Side-chain variants of a minibinder against a Hyphomicrobiales carrier domain

The site on this carrier domain-containing protein from Hyphomicrobiales posed a problem of mixed chemistry. Its helices and loops placed hydrophobic side chains among many acidic ones, so a binder had to cover nonpolar surface without stripping nearby charges of water and leaving them unpaired. All structures and effects on binding described here were computed, and none was measured.

Target sequence: MGDLNADEAVLVKRLVEIIATEGLVHPQRLDPGASLEADLGLSLDDLTLIGNAVEREFDCDMVPDDEMEACRSVRQLVDLIVGRIAAKSASEPSQGGGFGKPPG

Starting binder, 94 residues: LVNLKVNFDALSHHQRPIALKIIWQIFQLAKIIKIYEKRIKREKEIIEEIKKGAGGGSKEGKETIKTLENKIKQFREQMAENKYKIKKKMALVN

In silico complex, binder last:
Amino acid sequence: MGDLNADEAVLVKRLVEIIATEGLVHPQRLDPGASLEADLGLSLDDLTLIGNAVEREFDCDMVPDDEMEACRSVRQLVDLIVGRIAAKSASEPSQGGGFGKPPG
Amino acid sequence: LVNLKVNFDALSHHQRPIALKIIWQIFQLAKIIKIYEKRIKREKEIIEEIKKGAGGGSKEGKETIKTLENKIKQFREQMAENKYKIKKKMALVN
């Protein structure tokens, strides 16, 4: 998380809350450098639930499992989700025949 | 849980990518339901261990059981919501 504007800082704070809630982890343990698996014990199942909660709150498409699985740290996960939310807001209203393939 | 009867040969060239995305979404929702089933099973096992132990009759044990039962209720509500979403999405492709 480099320089964040006020809207991005609010988004990051909310994402940390979602990760803590769905992953059953104290928010204080969600240091940006913390390893999702090694330090926090988050499984792929937990990451899937986090992705579902993000989709529900921000009305974005579900993050593909392979992209979620590639994240190693809290920073990487937050950056992935922030990027997906920003891209949806900037790019198009719907997926009515776009060339973005389903994951895999 | 999911009975898909999609005839891809009957779909137009433009309809096939849309149907495939909806099918992928259905499978992701079904996967989430299975994750909640695993969590519910774990919480039920913890409840049974508390009831077997000396603490099952105590105030603290009963409060812990109630907390775990509320978690199970929340997980079931999430499962029901996802089942409803699956039903709606299946209507779009079947």

The binder met the site mainly through its first helix, with the second alongside. Each step applied one or two mutations to the best design so far and was judged against it. Residues belong to the binder unless marked as the target's.

Step 1, Q28F+Q78D, ranked about level with the starting design. On the first helix, Q28 had rested against target M62, and the phenylalanine also reached target T48 and N52. On the second, D78 gave up a glancing contact with target R56. The wider aromatic contact brought no net benefit in this pairing, and the start was retained.

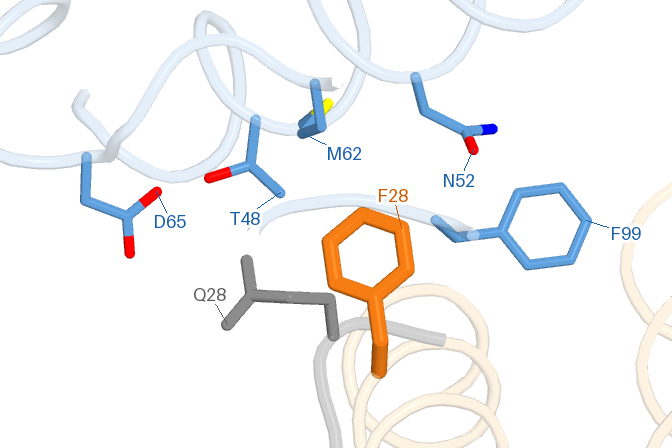
Q28F with target T48, N52, M62, D65 and F99, showing the old side chain in gray, the new one in orange and target residues in blue. Throughout, dashed lines are the polar contacts of just the one model drawn; the text counts only contacts that most of the models share.

Step 2, W24V+I35Y, was predicted to bind far worse. Within the first helix, W24 had lain against target P103 and I35 against target D45, T48 and L49, but the variant could not be placed reliably. Valine may have offered too little surface, or tyrosine too much bulk.

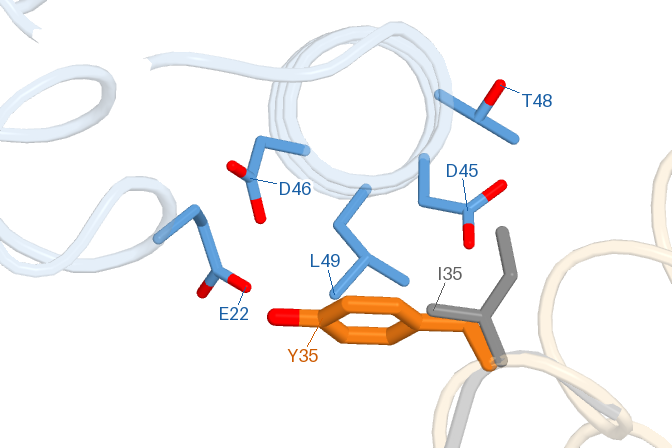
I35Y, overlaid on the earlier design's pose, with target D45, T48 and L49.

In step 3, Y36L+E81V left the modelled interaction essentially unchanged and was not kept. Leucine preserved the tyrosine's contact with target L49, suggesting that this first-helix position did not require a ring. Position 81, on the second helix, made no lasting target contact in either form.

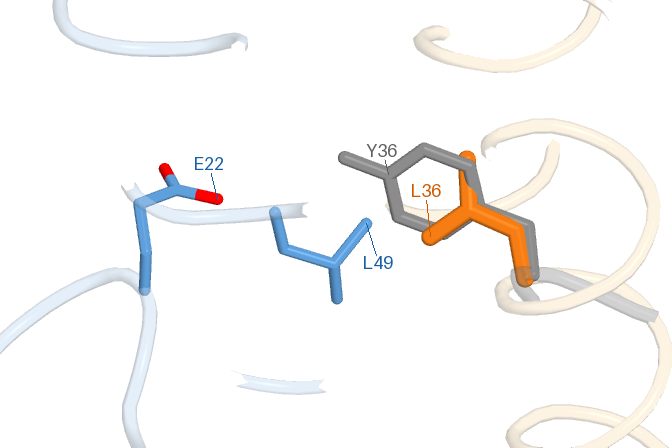
Y36L with target E22 and L49.

Step 4, I35K, was expected to reduce affinity greatly. Isoleucine had fitted against target D45, T48 and L49, whereas lysine gave no dependable binding arrangement. Despite the nearby aspartate, this spot appeared to need nonpolar packing, probably because partly burying a charge cost more than an ion pair could repay.

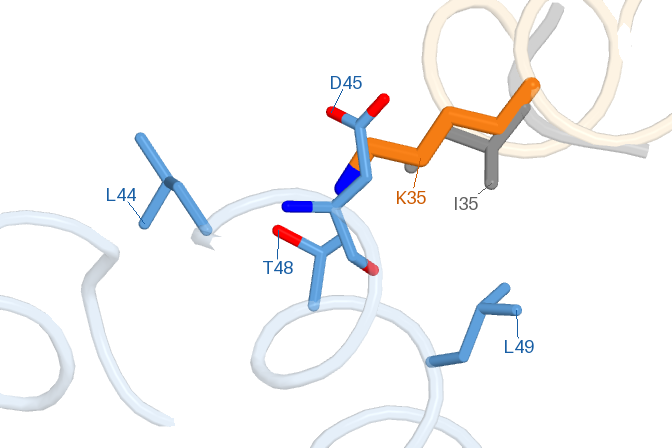
I35K, overlaid on the earlier design's pose, with target L44, D45, T48 and L49.

Step 5, L20S, made no appreciable difference to the ranking and was set aside. Neither side chain engaged the target steadily, consistent with this first-helix position lying outside the binding face.

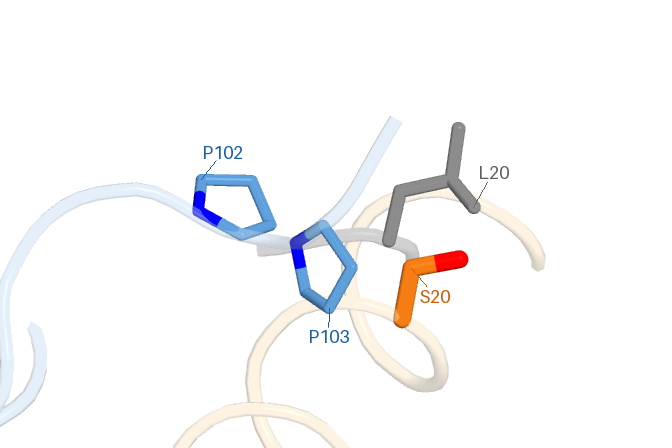
L20S with target P102 and P103.

Step 6, I18V+K31R, was predicted to bind about as well as the start. Arginine kept the lysine's salt bridge to target D65 and hydrogen-bonded to target T48, which the lysine had packed against. Position 18 stayed out of contact. The binder shifted and Y36 gained a hydrogen bond to target E22, yet the start remained the best design so far.

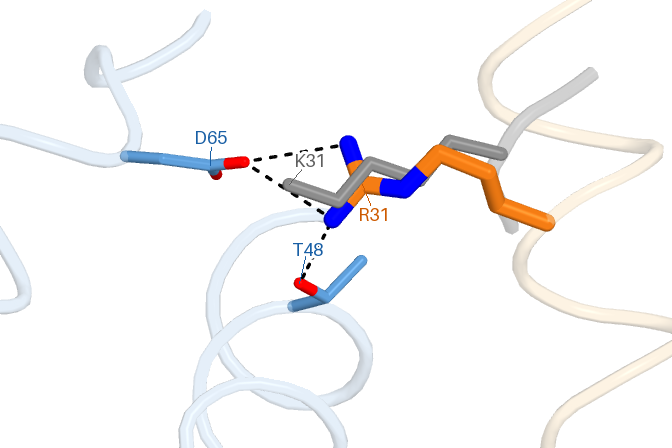
K31R with target T48 and D65.

With W24G+R39I in step 7, the modelled interaction got weaker. R39, on the first helix, had paired with target D46, hydrogen-bonded to the backbone of target E22 and leaned on target L49. Isoleucine could supply neither polar bond, while glycine removed the ring that had met target P103 and may have loosened the helix. The variant's placement was uncertain, and neither mutation could be blamed alone.

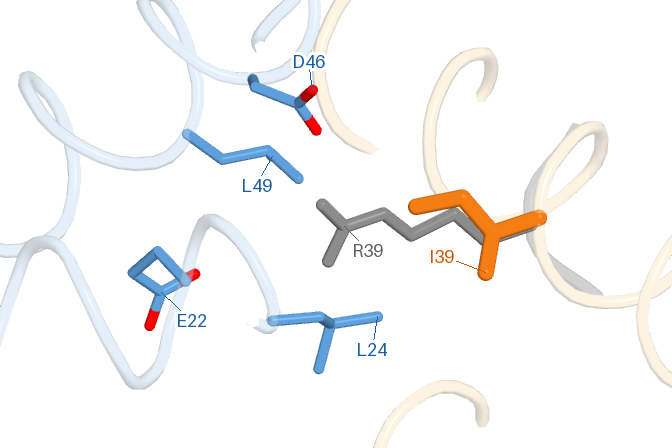
R39I with target E22, L24, D46 and L49.

Step 8, K21N+I32Q, ranked far worse. Along the first helix, K21 had formed a salt bridge with target D61, and I32 had touched target L49 and N52. No convincing complex emerged for the variant. Losing the charge, setting a polar amide beside leucine, or both could have been responsible.

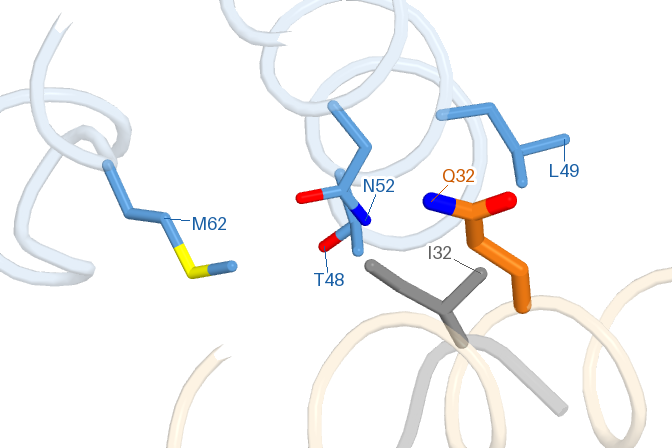
I32Q with target T48, L49, N52 and M62.

Step 9, P17I+K89L, was expected to leave affinity about the same and was not carried forward. The two positions, one on each helix, had no persistent target contact before or after, so the added hydrophobic surface apparently went unused.

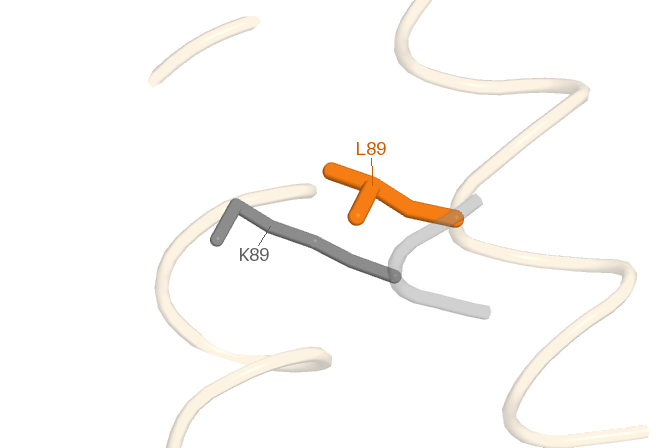
K89L, with no target residue near enough to draw.

Step 10, L29H, was predicted to bind better and became the best design so far. Leucine had made no stable target contact from this first-helix position, but histidine settled against target M62. Aromatic rings often pack favorably with methionine, which plausibly explained the gain. Elsewhere, Q78 acquired a hydrogen bond to target R56.

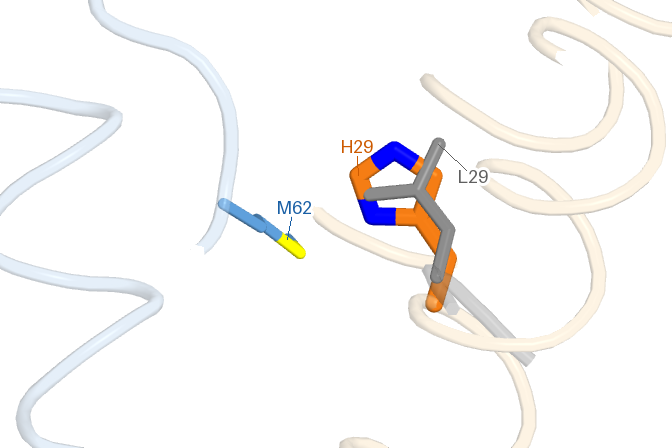
L29H with target M62.

Step 11, Y36I, ranked alongside the L29H design and was not adopted. Isoleucine only grazed target L49, where tyrosine had packed. R39 lost its contacts with target L24 and the target E22 backbone, and Q78 exchanged its hydrogen bond to target R56 for packing. In possible compensation, Q25 met target M62 and E81 formed a salt bridge with target R56.

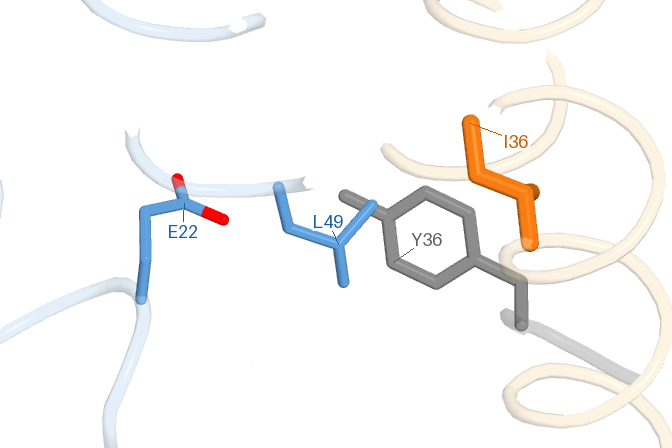
Y36I with target E22 and L49.

In step 12, Y36W+N82D made the modelled interaction much weaker. The contacts did not explain this: position 36 still lay against target L49, and position 82, on the second helix, still skimmed target N52. The larger ring or an extra negative charge facing an acidic target may have been unfavorable.

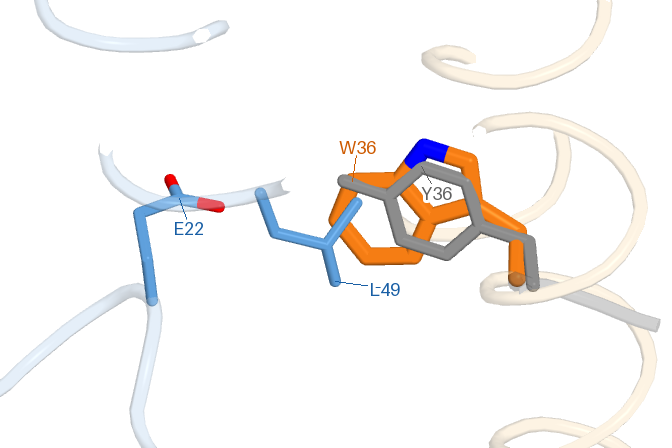
Y36W with target E22 and L49.

Step 13, E60K+N70D, had little effect on predicted binding and was dropped. Both mutations altered charge on the second helix, but at positions that held no regular contact with the target in either design.

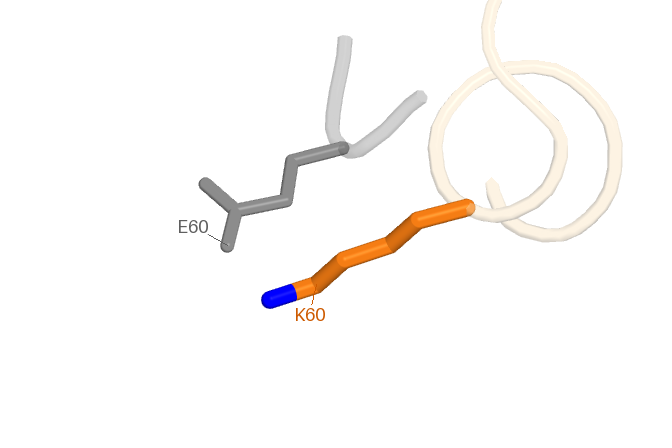
E60K, with no target residue close enough to show.

Step 14, I32A+Q78Y, was expected to enhance affinity, and both mutations were carried forward. Alanine maintained the contact with target N52, while tyrosine packed against target R56 in place of the glutamine's hydrogen bond. The binder shifted, bringing Q25 onto target M62, N82 into a hydrogen bond with target N52, and K85 into a salt bridge with target E55. A smaller residue at 32 may have let the helices reseat, and aromatic rings suit arginine's flat cationic group, but the contributions were not separated.

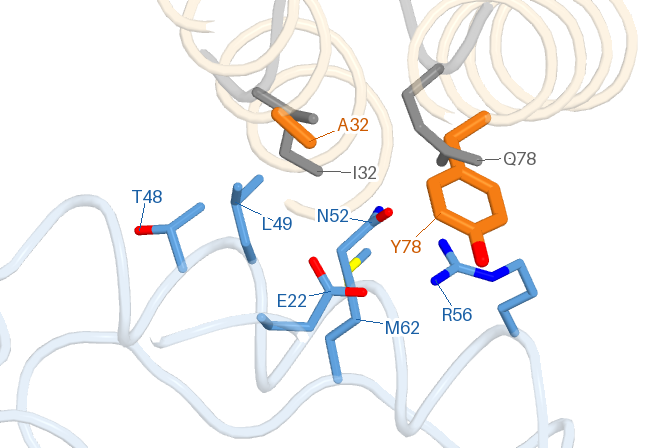
I32A+Q78Y with target E22, T48, L49, N52, R56 and M62.

Step 15, Q25N+R39H, ranked worse. On the first helix, N25 replaced packing against target M62 with hydrogen bonds to that residue's backbone and to target D61, and K89 gained a salt bridge to target E55. Histidine, however, merely brushed target L49 and lacked the arginine's links to target E22, L24 and D46. Those losses probably outweighed the new bonds.

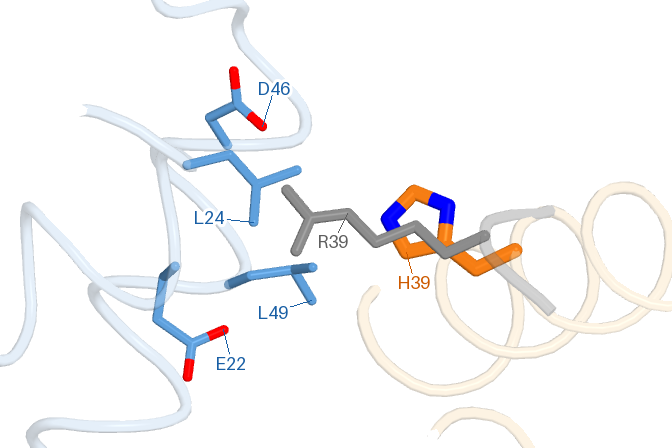
R39H with target E22, L24, D46 and L49.

With K38R+F75Y in step 16, the modelled interaction got stronger, and this variant became the best design so far. On the first helix, R38 retained the lysine's salt bridge to target D45. On the second, Y75 lightly touched target L24, whereas phenylalanine had had no consistent partner. Arginine can engage a carboxylate through two nitrogens, but these modest contact changes did not establish which mutation helped.

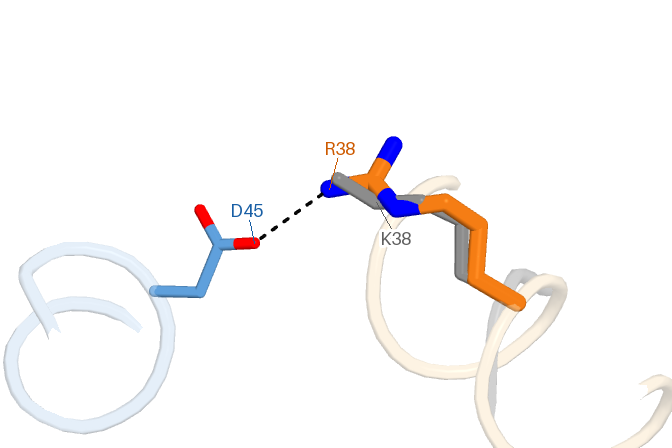
K38R with target D45.

Step 17, K89L+M90E, ranked about the same and was not kept. Leucine gave up a marginal contact with target E55, its second-helix neighbor at 90 remained unengaged, and Q25 slipped off target M62. Neither lost contact seemed to contribute much.

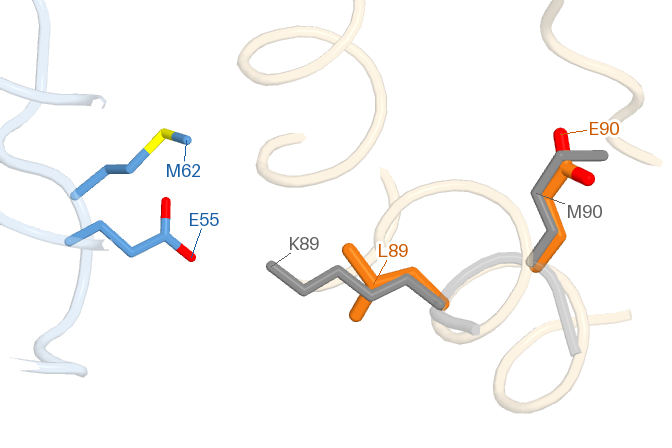
K89L+M90E with target E55 and M62.

Step 18, R39L+Y78N, was predicted to bind far worse. Leucine kept only a faint touch on target L49 and lost the arginine's contacts with target E22, L24 and D46, although N78 still lay against target R56. The binder moved, separating Q25 from target M62 and breaking the hydrogen bond from Y36 to target E22. Loss of arginine was a likely cause, perhaps compounded by removal of the ring at 78.

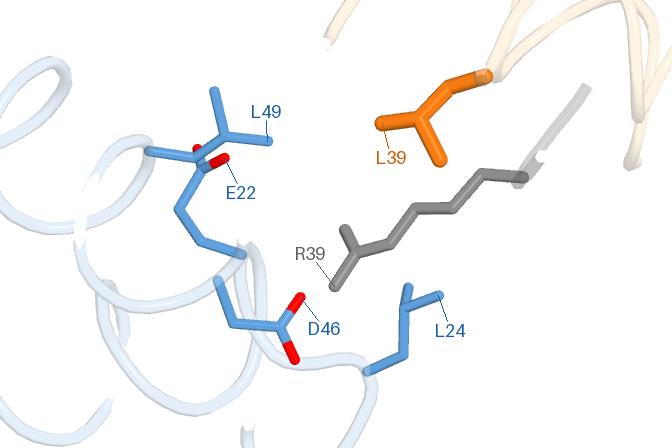
R39L with target E22, L24, D46 and L49.

Step 19, R39V+N82Y, was expected to reduce affinity sharply. The variant had no well-defined position on the target. Valine lacked the reach and charge with which R39 had engaged target D46, and tyrosine may have been too large where N82 had hydrogen-bonded to target N52.

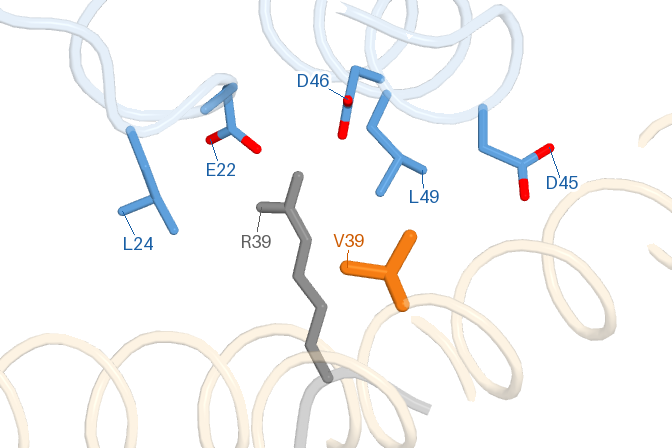
R39V with target E22, L24, D45, D46 and L49.

The best design overall came from step 16 and carried L29H+I32A+K38R+F75Y+Q78Y. It ranked far better than the start, and its interface was predicted with confidence.

Final sequence: LVNLKVNFDALSHHQRPIALKIIWQIFQHAKAIKIYERRIKREKEIIEEIKKGAGGGSKEGKETIKTLENKIKQYREYMAENKYKIKKKMALVN

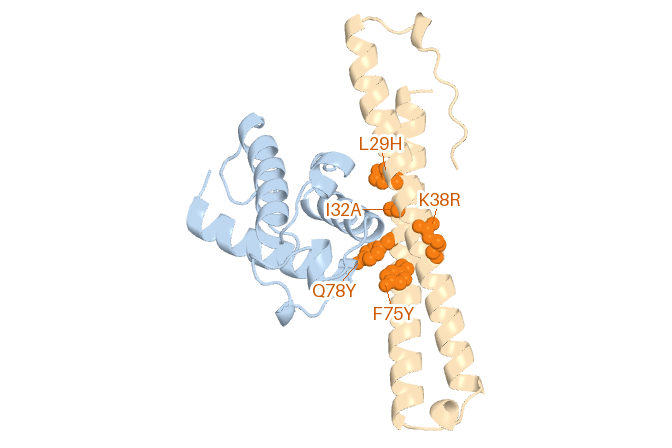
The whole final complex, with the target in pale blue, the binder in pale orange and side chains that differ from the start as orange spheres.

Taken together, the predictions favored a first helix with a nonpolar center and positive charges around it. I35 lay against target D45, T48 and L49, while K21, K31, R38 and R39 paired with target D61, D65, D45 and D46, respectively. The clearest evidence concerned I35, where lysine alone caused a large predicted loss. Every variant lacking R39 also ranked worse, although each carried a second mutation. Position 31 accepted lysine or arginine, and position 36 accepted tyrosine, leucine or isoleucine.

Around target M62, the predictions favored histidine at 29, alongside W24, Q25 and Q28. They also favored a small residue at 32 combined with tyrosine at 78, an arrangement in which the second helix met target R56 through Y78 and E81, target N52 through N82, and target E55 through K85. Mutations away from the interface offered little. The changes to avoid were lysine at 35 and shorter, uncharged side chains at 39 and, less certainly because each was seen only in a pair, shrinking W24, removing the charge at 21, or placing glutamine at 32, tyrosine at 35, tryptophan at 36, or aspartate or tyrosine at 82.